Q: What surface of the target does the binder cover?

A: The target is an Imm8 family immunity protein from the Sinorhizobium/Ensifer group, possibly just one domain of it. The binder covers a largely hydrophobic patch made of a strand, neighbouring helices and their loops. All structures and binding effects here are computed judgments of a modelled interface, not measurements.

Q: The target sequence is MKASYHGYRILDHDKQGAGWQPDDPEDFEFSIDFYAGSGCGADAFAAEVCSPRRFLKKHATSLCSPQGVLIMPSFDLVALNNFLRELCEGTEAQTWDALALKLNATGRWEFAHRT

The starting design, a 72-residue minibinder, is MLSPAEEFQKRFLETIGEILKEAYSNKNPDEVAEKAVEILDDLYREHKEQIGSDIIAVSSEQRESFLKKIRQ

This is the structural model for those sequences.
Amino acid sequence: MKASYHGYRILDHDKQGAGWQPDDPEDFEFSIDFYAGSGCGADAFAAEVCSPRRFLKKHATSLCSPQGVLIMPSFDLVALNNFLRELCEGTEAQTWDALALKLNATGRWEFAHRT
Amino acid sequence: MLSPAEEFQKRFLETIGEILKEAYSNKNPDEVAEKAVEILDDLYREHKEQIGSDIIAVSSEQRESFLKKIRQ
């Protein structure tokens, strides 16, 4: 089976406007959920999105969050959406749980703790 | 077996690791970050040409392992 992509959502309250852009398109970070499913709905996968400059500054001085990171050289939400679609629709496995665990490498699956 | 995307993740993290080792040797992190973006331009261009995207996915596990290695 292949994952279906159901969009993404920016989680940061001050960054959810349709026209939002960072002050510097090469120095930014924001959190997302992206949604993928197998036809009965979608599960959430949590990821951070940041520029390379922001990634380096955070790792030089502080600890990072426990979720996966998408590193995007310049702010481009169209490119982000296209990437997430290709990631999900290009992922294949025998069961949803196996498929979701593959996506878990990129975005933390909301049910990753379930046995 | 590494996919093209996984190969670029590895190359990206290795390059970042060398840059961060220099930062931990008394350099300003902002200056290191600016220099790093210039150094990584060719990797992003090559990644985009081969995969159709310049976005690099790094798992939390890869990032944690990488940080432990460079901060020793």

One variant combines A33V, I55T and V58G. The binder's A33 touches target L56, I55 rests on target M72 and F83, and V58 forms a backbone hydrogen bond with target V69. What happens?

A: It ranks far lower, with no reliable bound arrangement. Threonine adds polarity to a greasy contact and glycine may loosen the strand, but the effects cannot be separated. The starting design remains the parent sequence, the best so far and the base for further changes.

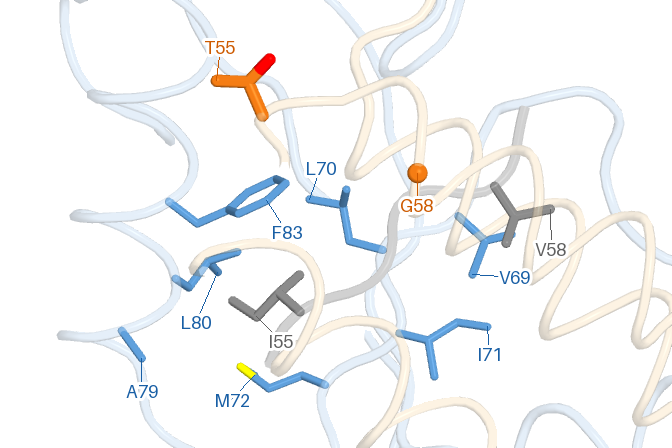
I55T and V58G, overlaid on the earlier pose near target V69, M72 and F83, with old side chains gray, new ones orange and target residues blue. Dashes in these pictures mark polar contacts in a single prediction; only those that persist from model to model count as bonds in the text.

Q: What about F12V, in the binder's first helix, where the ring lies against target F55 and I71?

A: Predicted affinity is about the same, and the change is not kept. Valine makes no lasting target contact, while binder V58 picks up I71, which may compensate.

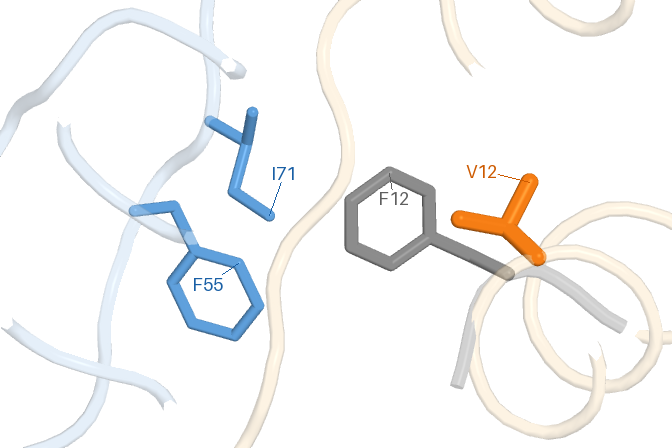
F12V beside target F55 and I71.

Q: Take L20I, Y44F, D54S and R63F together. L20 touches target L56, H59 and A60; Y44 meets P52 and P73; D54 also meets P73. R63 lies on target V69 and hydrogen-bonds to the backbone of S65 and Q67.

A: Computed binding goes down, and the placement becomes uncertain. Phenylalanine cannot supply arginine's hydrogen bonds, but any of the changes could be responsible. None is carried forward.

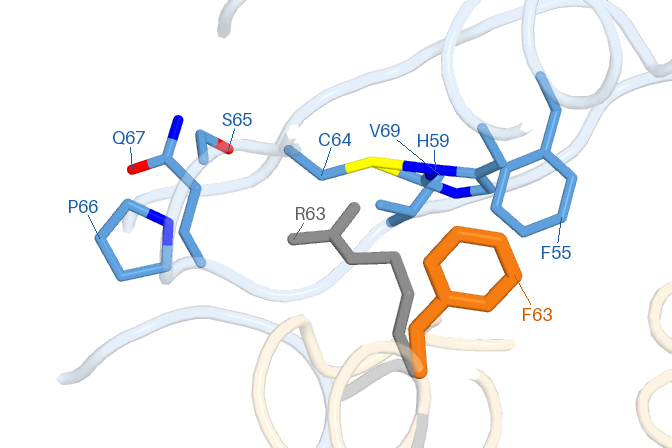
R63F, overlaid on the earlier pose, near target S65, Q67 and V69.

Q: And L20F, V37A and L67Y? Besides L20's contacts on the target helix, V37 touches target R53 and L67 touches target H59.

A: The ranking is essentially unchanged, so the parent sequence stays. F20 retains only H59 and A37 loses steady contact, while Y67 reaches both target F55 and H59. Gains and losses may cancel.

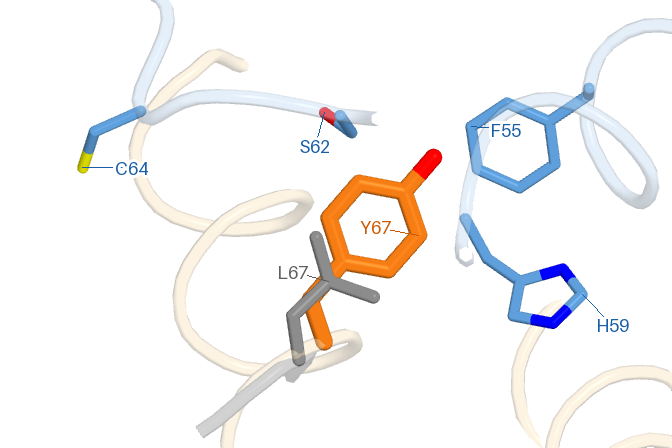
L67Y near target F55 and H59.

Q: What does I55T do alone, in the binder loop that rests on target M72 and F83?

A: Predicted affinity decreases sharply, no dependable complex emerges, and the change is dropped. Threonine is branched like isoleucine, but its hydroxyl is probably costly to bury among these nonpolar side chains. This change could by itself explain the first variant's result.

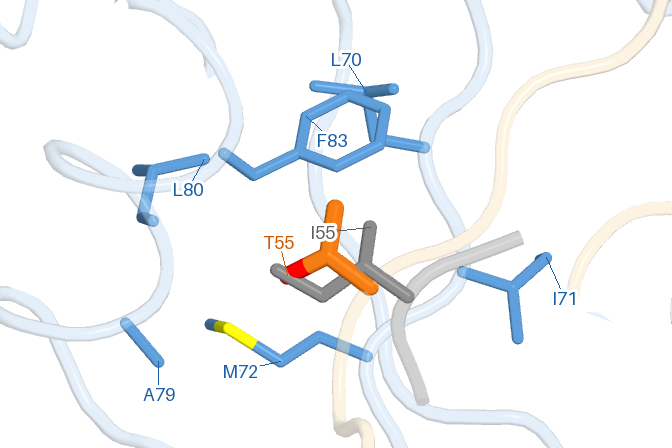
I55T among target L70, M72 and F83.

Q: Suppose I55F comes with Y24L and S59N. I55 has that same pocket, Y24 touches target A60 and hydrogen-bonds to the H59 backbone, and S59 touches target A105.

A: This variant ranks far lower, lacks a convincing pose and is set aside. A rigid ring may fit the pocket poorly, and leucine cannot make tyrosine's side-chain hydrogen bond. Neither explanation is isolated.

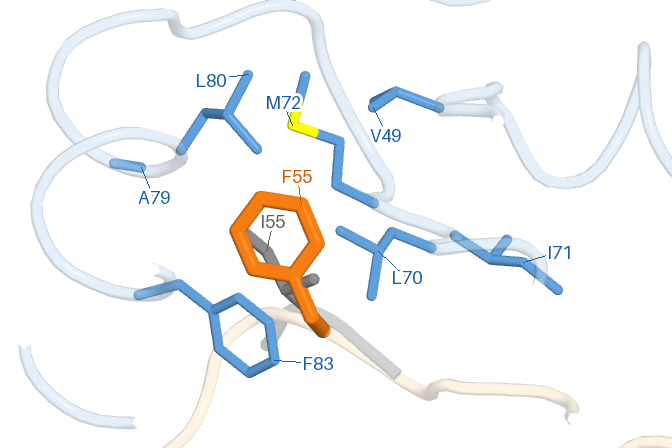
I55F near target L70, M72 and F83.

Q: How about I55W alone, against target M72 and F83?

A: Computed binding goes down steeply, again without a trustworthy placement, so isoleucine stays. Tryptophan is probably too bulky. Taken with threonine, this suggests the pocket selects for both size and nonpolar character.

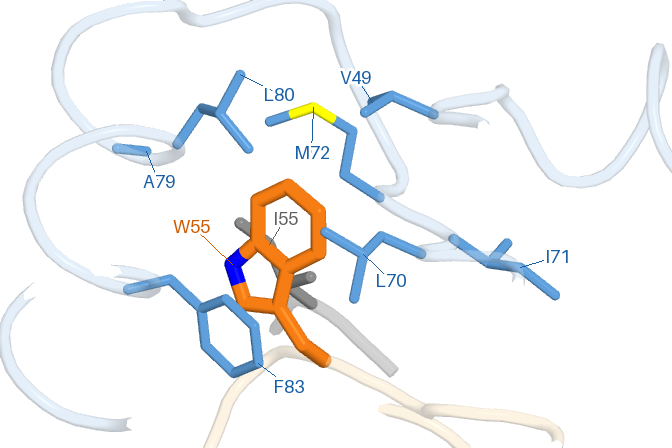
I55W near target M72, A79 and F83.

Q: Next door is D54P. The aspartate touches target P73, just before the binder's strand.

A: It ranks higher and becomes the parent sequence. Proline only grazes target I71 and P73, while binder V58 gains I71 and L67 shifts from target H59 to L63. Direct contact explains little; proline may instead stiffen the loop leading into the strand.

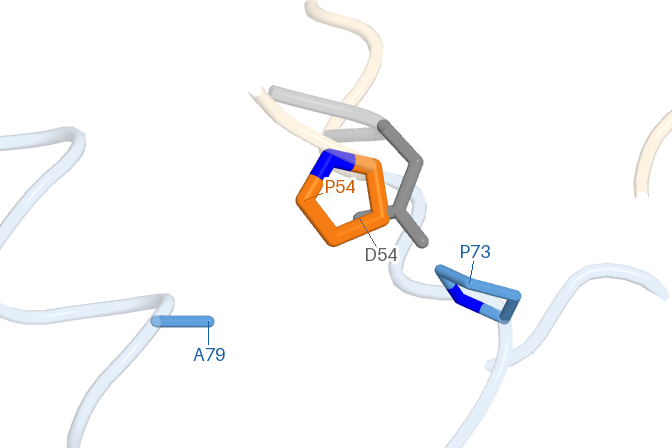
D54P beside target P73 and A79.

Q: Now consider I16R, P54L and A57V. I16 lies on target F55, P54 brushes I71 and P73, and A57 lightly meets target V69, L70 and F83.

A: Predicted affinity decreases greatly, the binding arrangement is unresolved, and all are discarded. A charge against an aromatic surface, a looser loop or crowding beside the strand could each contribute.

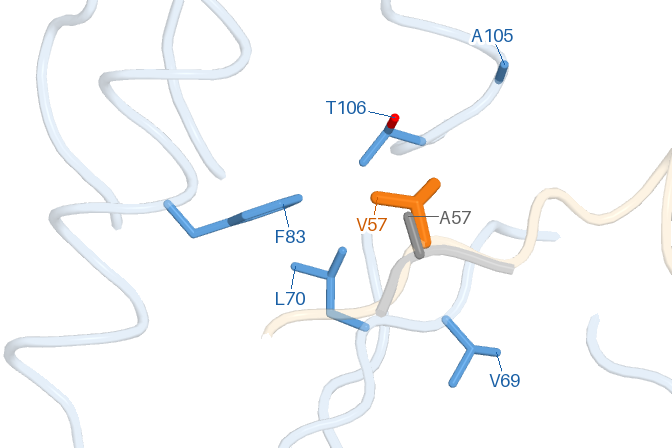
A57V near target V69, L70 and F83.

Q: What about R63M, in the binder's third helix? In the parent sequence, arginine touches target S65 and hydrogen-bonds to the C64 backbone.

A: Computed binding goes up, and M63 is kept. It settles against target F55, L63 and P66, and elsewhere binder S53 gains a hydrogen bond to target D76. A flexible, uncharged chain seems to suit this hydrophobic spot well enough to outweigh arginine's lost bond.

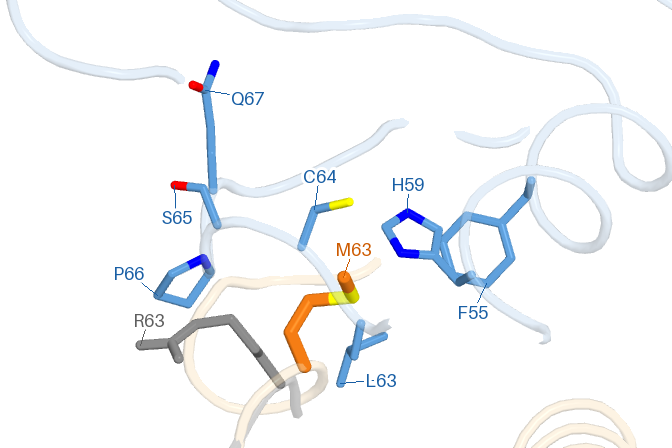
R63M near target F55, L63 and P66.

Q: Another variant has A33I, E34D, I55V and S59P. A33 touches target L56, E34 forms a salt bridge with R53, and S59 meets A105. I55 now contacts target L70, M72, A79, L80 and F83.

A: Predicted affinity increases, and the whole set enters the parent sequence. I33 reaches target L56 and K57, and D34 pairs with both R53 and K57. V55 keeps the pocket contacts except A79, while P59 has no steady partner. Better packing and charge pairing along the target helix may explain the gain, though no single change can be credited.

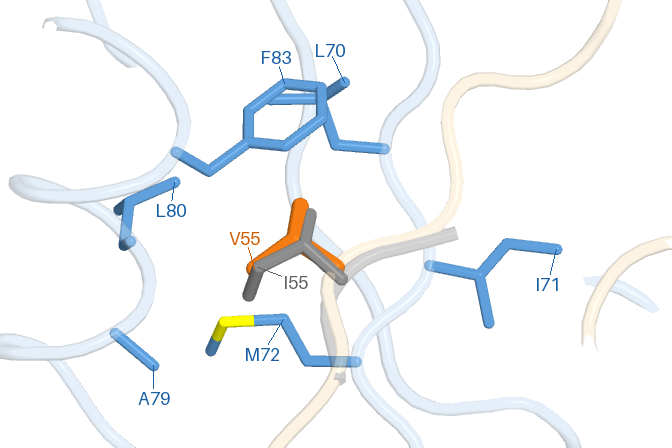
I55V among target L70, M72, L80 and F83.

Q: How do I56V, M63Y and R71I fare? Binder I56 touches target P73 and pairs with the I71 backbone. M63 lies on target F55 and P66, and R71 touches target L63 and hydrogen-bonds to the S62 backbone.

A: They rank lower and are not kept. V56 preserves the backbone bond but loses P73, and the new isoleucine at 71 has no stable contact. Y63 adds target H59, which apparently does not offset losses elsewhere.

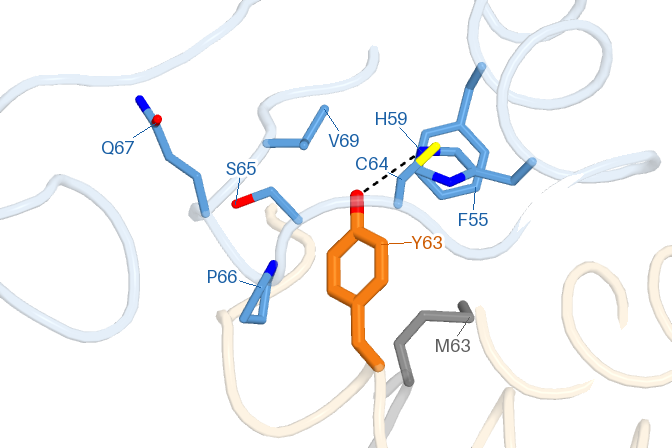
M63Y near target F55, H59 and P66.

Q: And V55W, V58M and S60F? V55 occupies the pocket by target M72 and F83. V58 pairs with the V69 backbone and touches target F55, V69 and I71, while S60 meets Q67.

A: Computed binding goes far down, with no credible docking, and the parent sequence stands. Tryptophan is the likeliest cause, given its earlier effect alone, although the others may contribute.

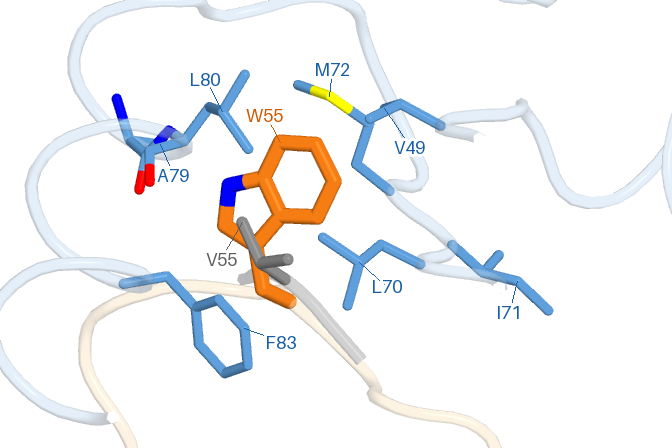
V55W near target L70, M72 and F83.

Q: What if V58M, at that same strand position, accompanies L20M, S53E and L67I? L20 touches target L56, H59 and A60, S53 hydrogen-bonds to D76, and L67 lies on P66.

A: Predicted affinity decreases, so these are left behind. M58 keeps the backbone bond and its contacts with F55 and I71, and I67 moves to target L63, C64 and S65. M20 retains only A60. E53 bonds to target S74 but puts negative charge near D76. That repulsion and the thinner packing are plausible causes.

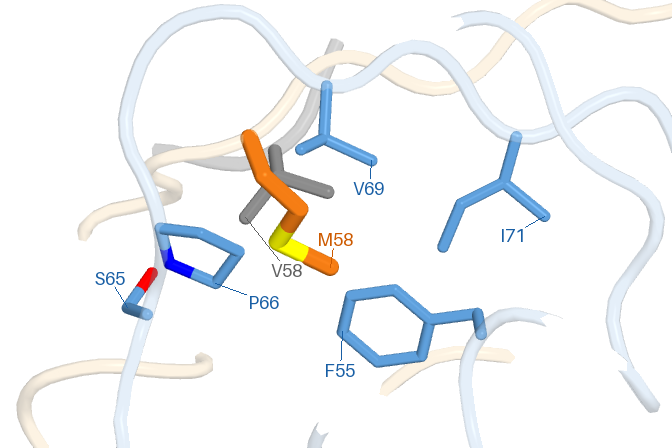
V58M near target F55, V69 and I71.

Q: V58I adds just one carbon where valine touches target F55, V69 and I71 and pairs with the V69 backbone. What follows?

A: It ranks far lower and is not adopted. I58 touches target P66 instead, and the backbone bond disappears. With these neighbours, the extra bulk may push the strand out of place.

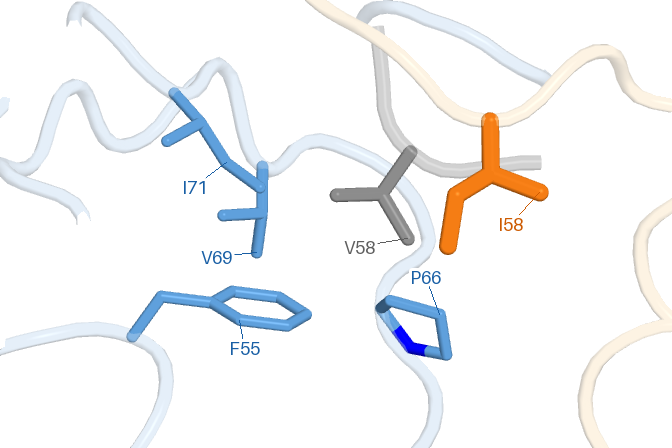
V58I near target F55, P66, V69 and I71.

Q: Then take V58I with I16A and Y44M. V58 has the same contacts, I16 touches target F55 and L56, and Y44 touches P73 and S74.

A: Computed binding goes up, making this the parent sequence. I58 holds the backbone bond to V69, A16 still touches F55, and M44 lies across target I71, M72 and P73. Binder F12 and L13 also gain target F55. The smaller residue at 16 or the more flexible one at 44 may make room for isoleucine, whose effect evidently depends on its surroundings.

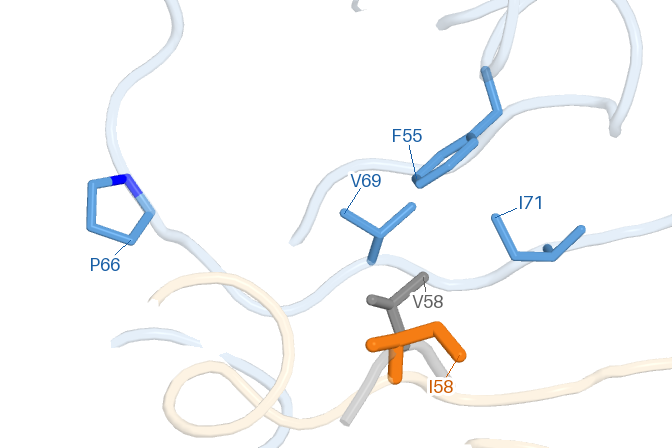
V58I near target F55, P66, V69 and I71.

Q: What about reverting with V55I, where valine touches target L70, M72 and F83?

A: Predicted affinity holds about steady, and valine stays. Isoleucine adds target L80 without a clear benefit, so the pocket seems to accept either.

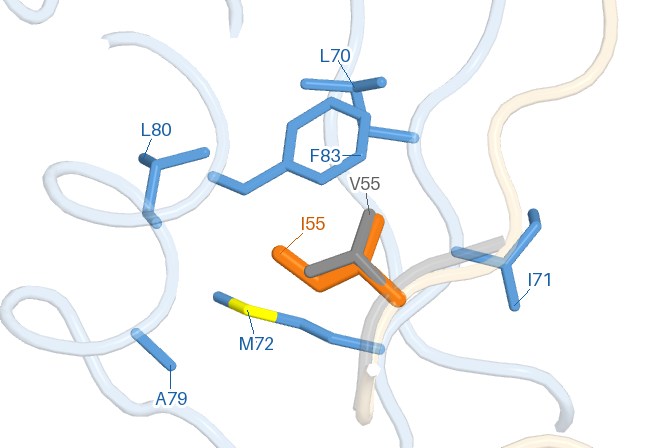
V55I among target L70, M72, L80 and F83.

Q: Consider F12Y, L13A, D34N and M44Y. F12 touches target P52, F55 and I71, and L13 touches F55. D34 forms a salt bridge with R53, and M44 spans target I71, M72 and P73.

A: The variant ranks far lower and is rejected. Y12 keeps only I71, A13 loses contact, N34 makes a hydrogen bond to R53 in place of the salt bridge, and Y44 keeps only P73. Uncovering target F55 and weakening the charge pairing may both matter.

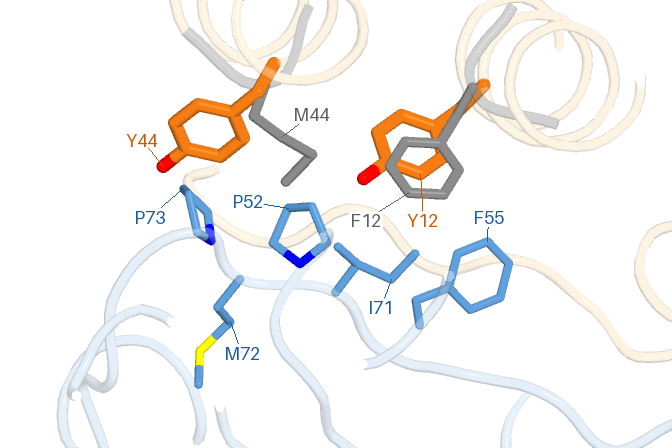
F12Y and M44Y near target P52, F55, I71, M72 and P73.

Q: Which design is best overall?

A: The one carrying I16A, A33I, E34D, Y44M, D54P, I55V, V58I, S59P and R63M. It ranks far higher than the start, with a confidently predicted interface.

Its sequence is MLSPAEEFQKRFLETAGEILKEAYSNKNPDEVIDKAVEILDDLMREHKEQIGSPVIAIPSEQMESFLKKIRQ

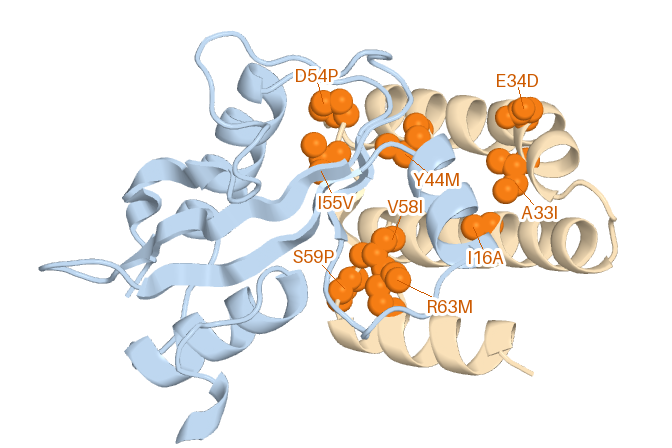
The whole final complex, with the target pale blue, the binder pale orange and side chains that differ from the start as orange spheres.

Q: What does this target want from a binder?

A: The predictions favor a strand whose positions 56 and 58 pair with the backbone of target I71 and V69. Leading into it, they favor proline at 54 and valine or isoleucine at 55, facing target L70, M72 and F83.

They also favor hydrophobic cover for target F55 and L56, supplied by binder positions including 12, 13, 20, 33 and 37, with methionine at 63 in place of arginine. An acidic residue at 34 complements target R53. Isoleucine at 58 is favored only alongside alanine at 16 and methionine at 44.

The clearest things to avoid are threonine or tryptophan at binder position 55, and enlarging 58 without adjusting its surroundings. With less certainty, since these changes came in groups, the predictions also disfavor a charge at 16 and an acidic side chain near target D76.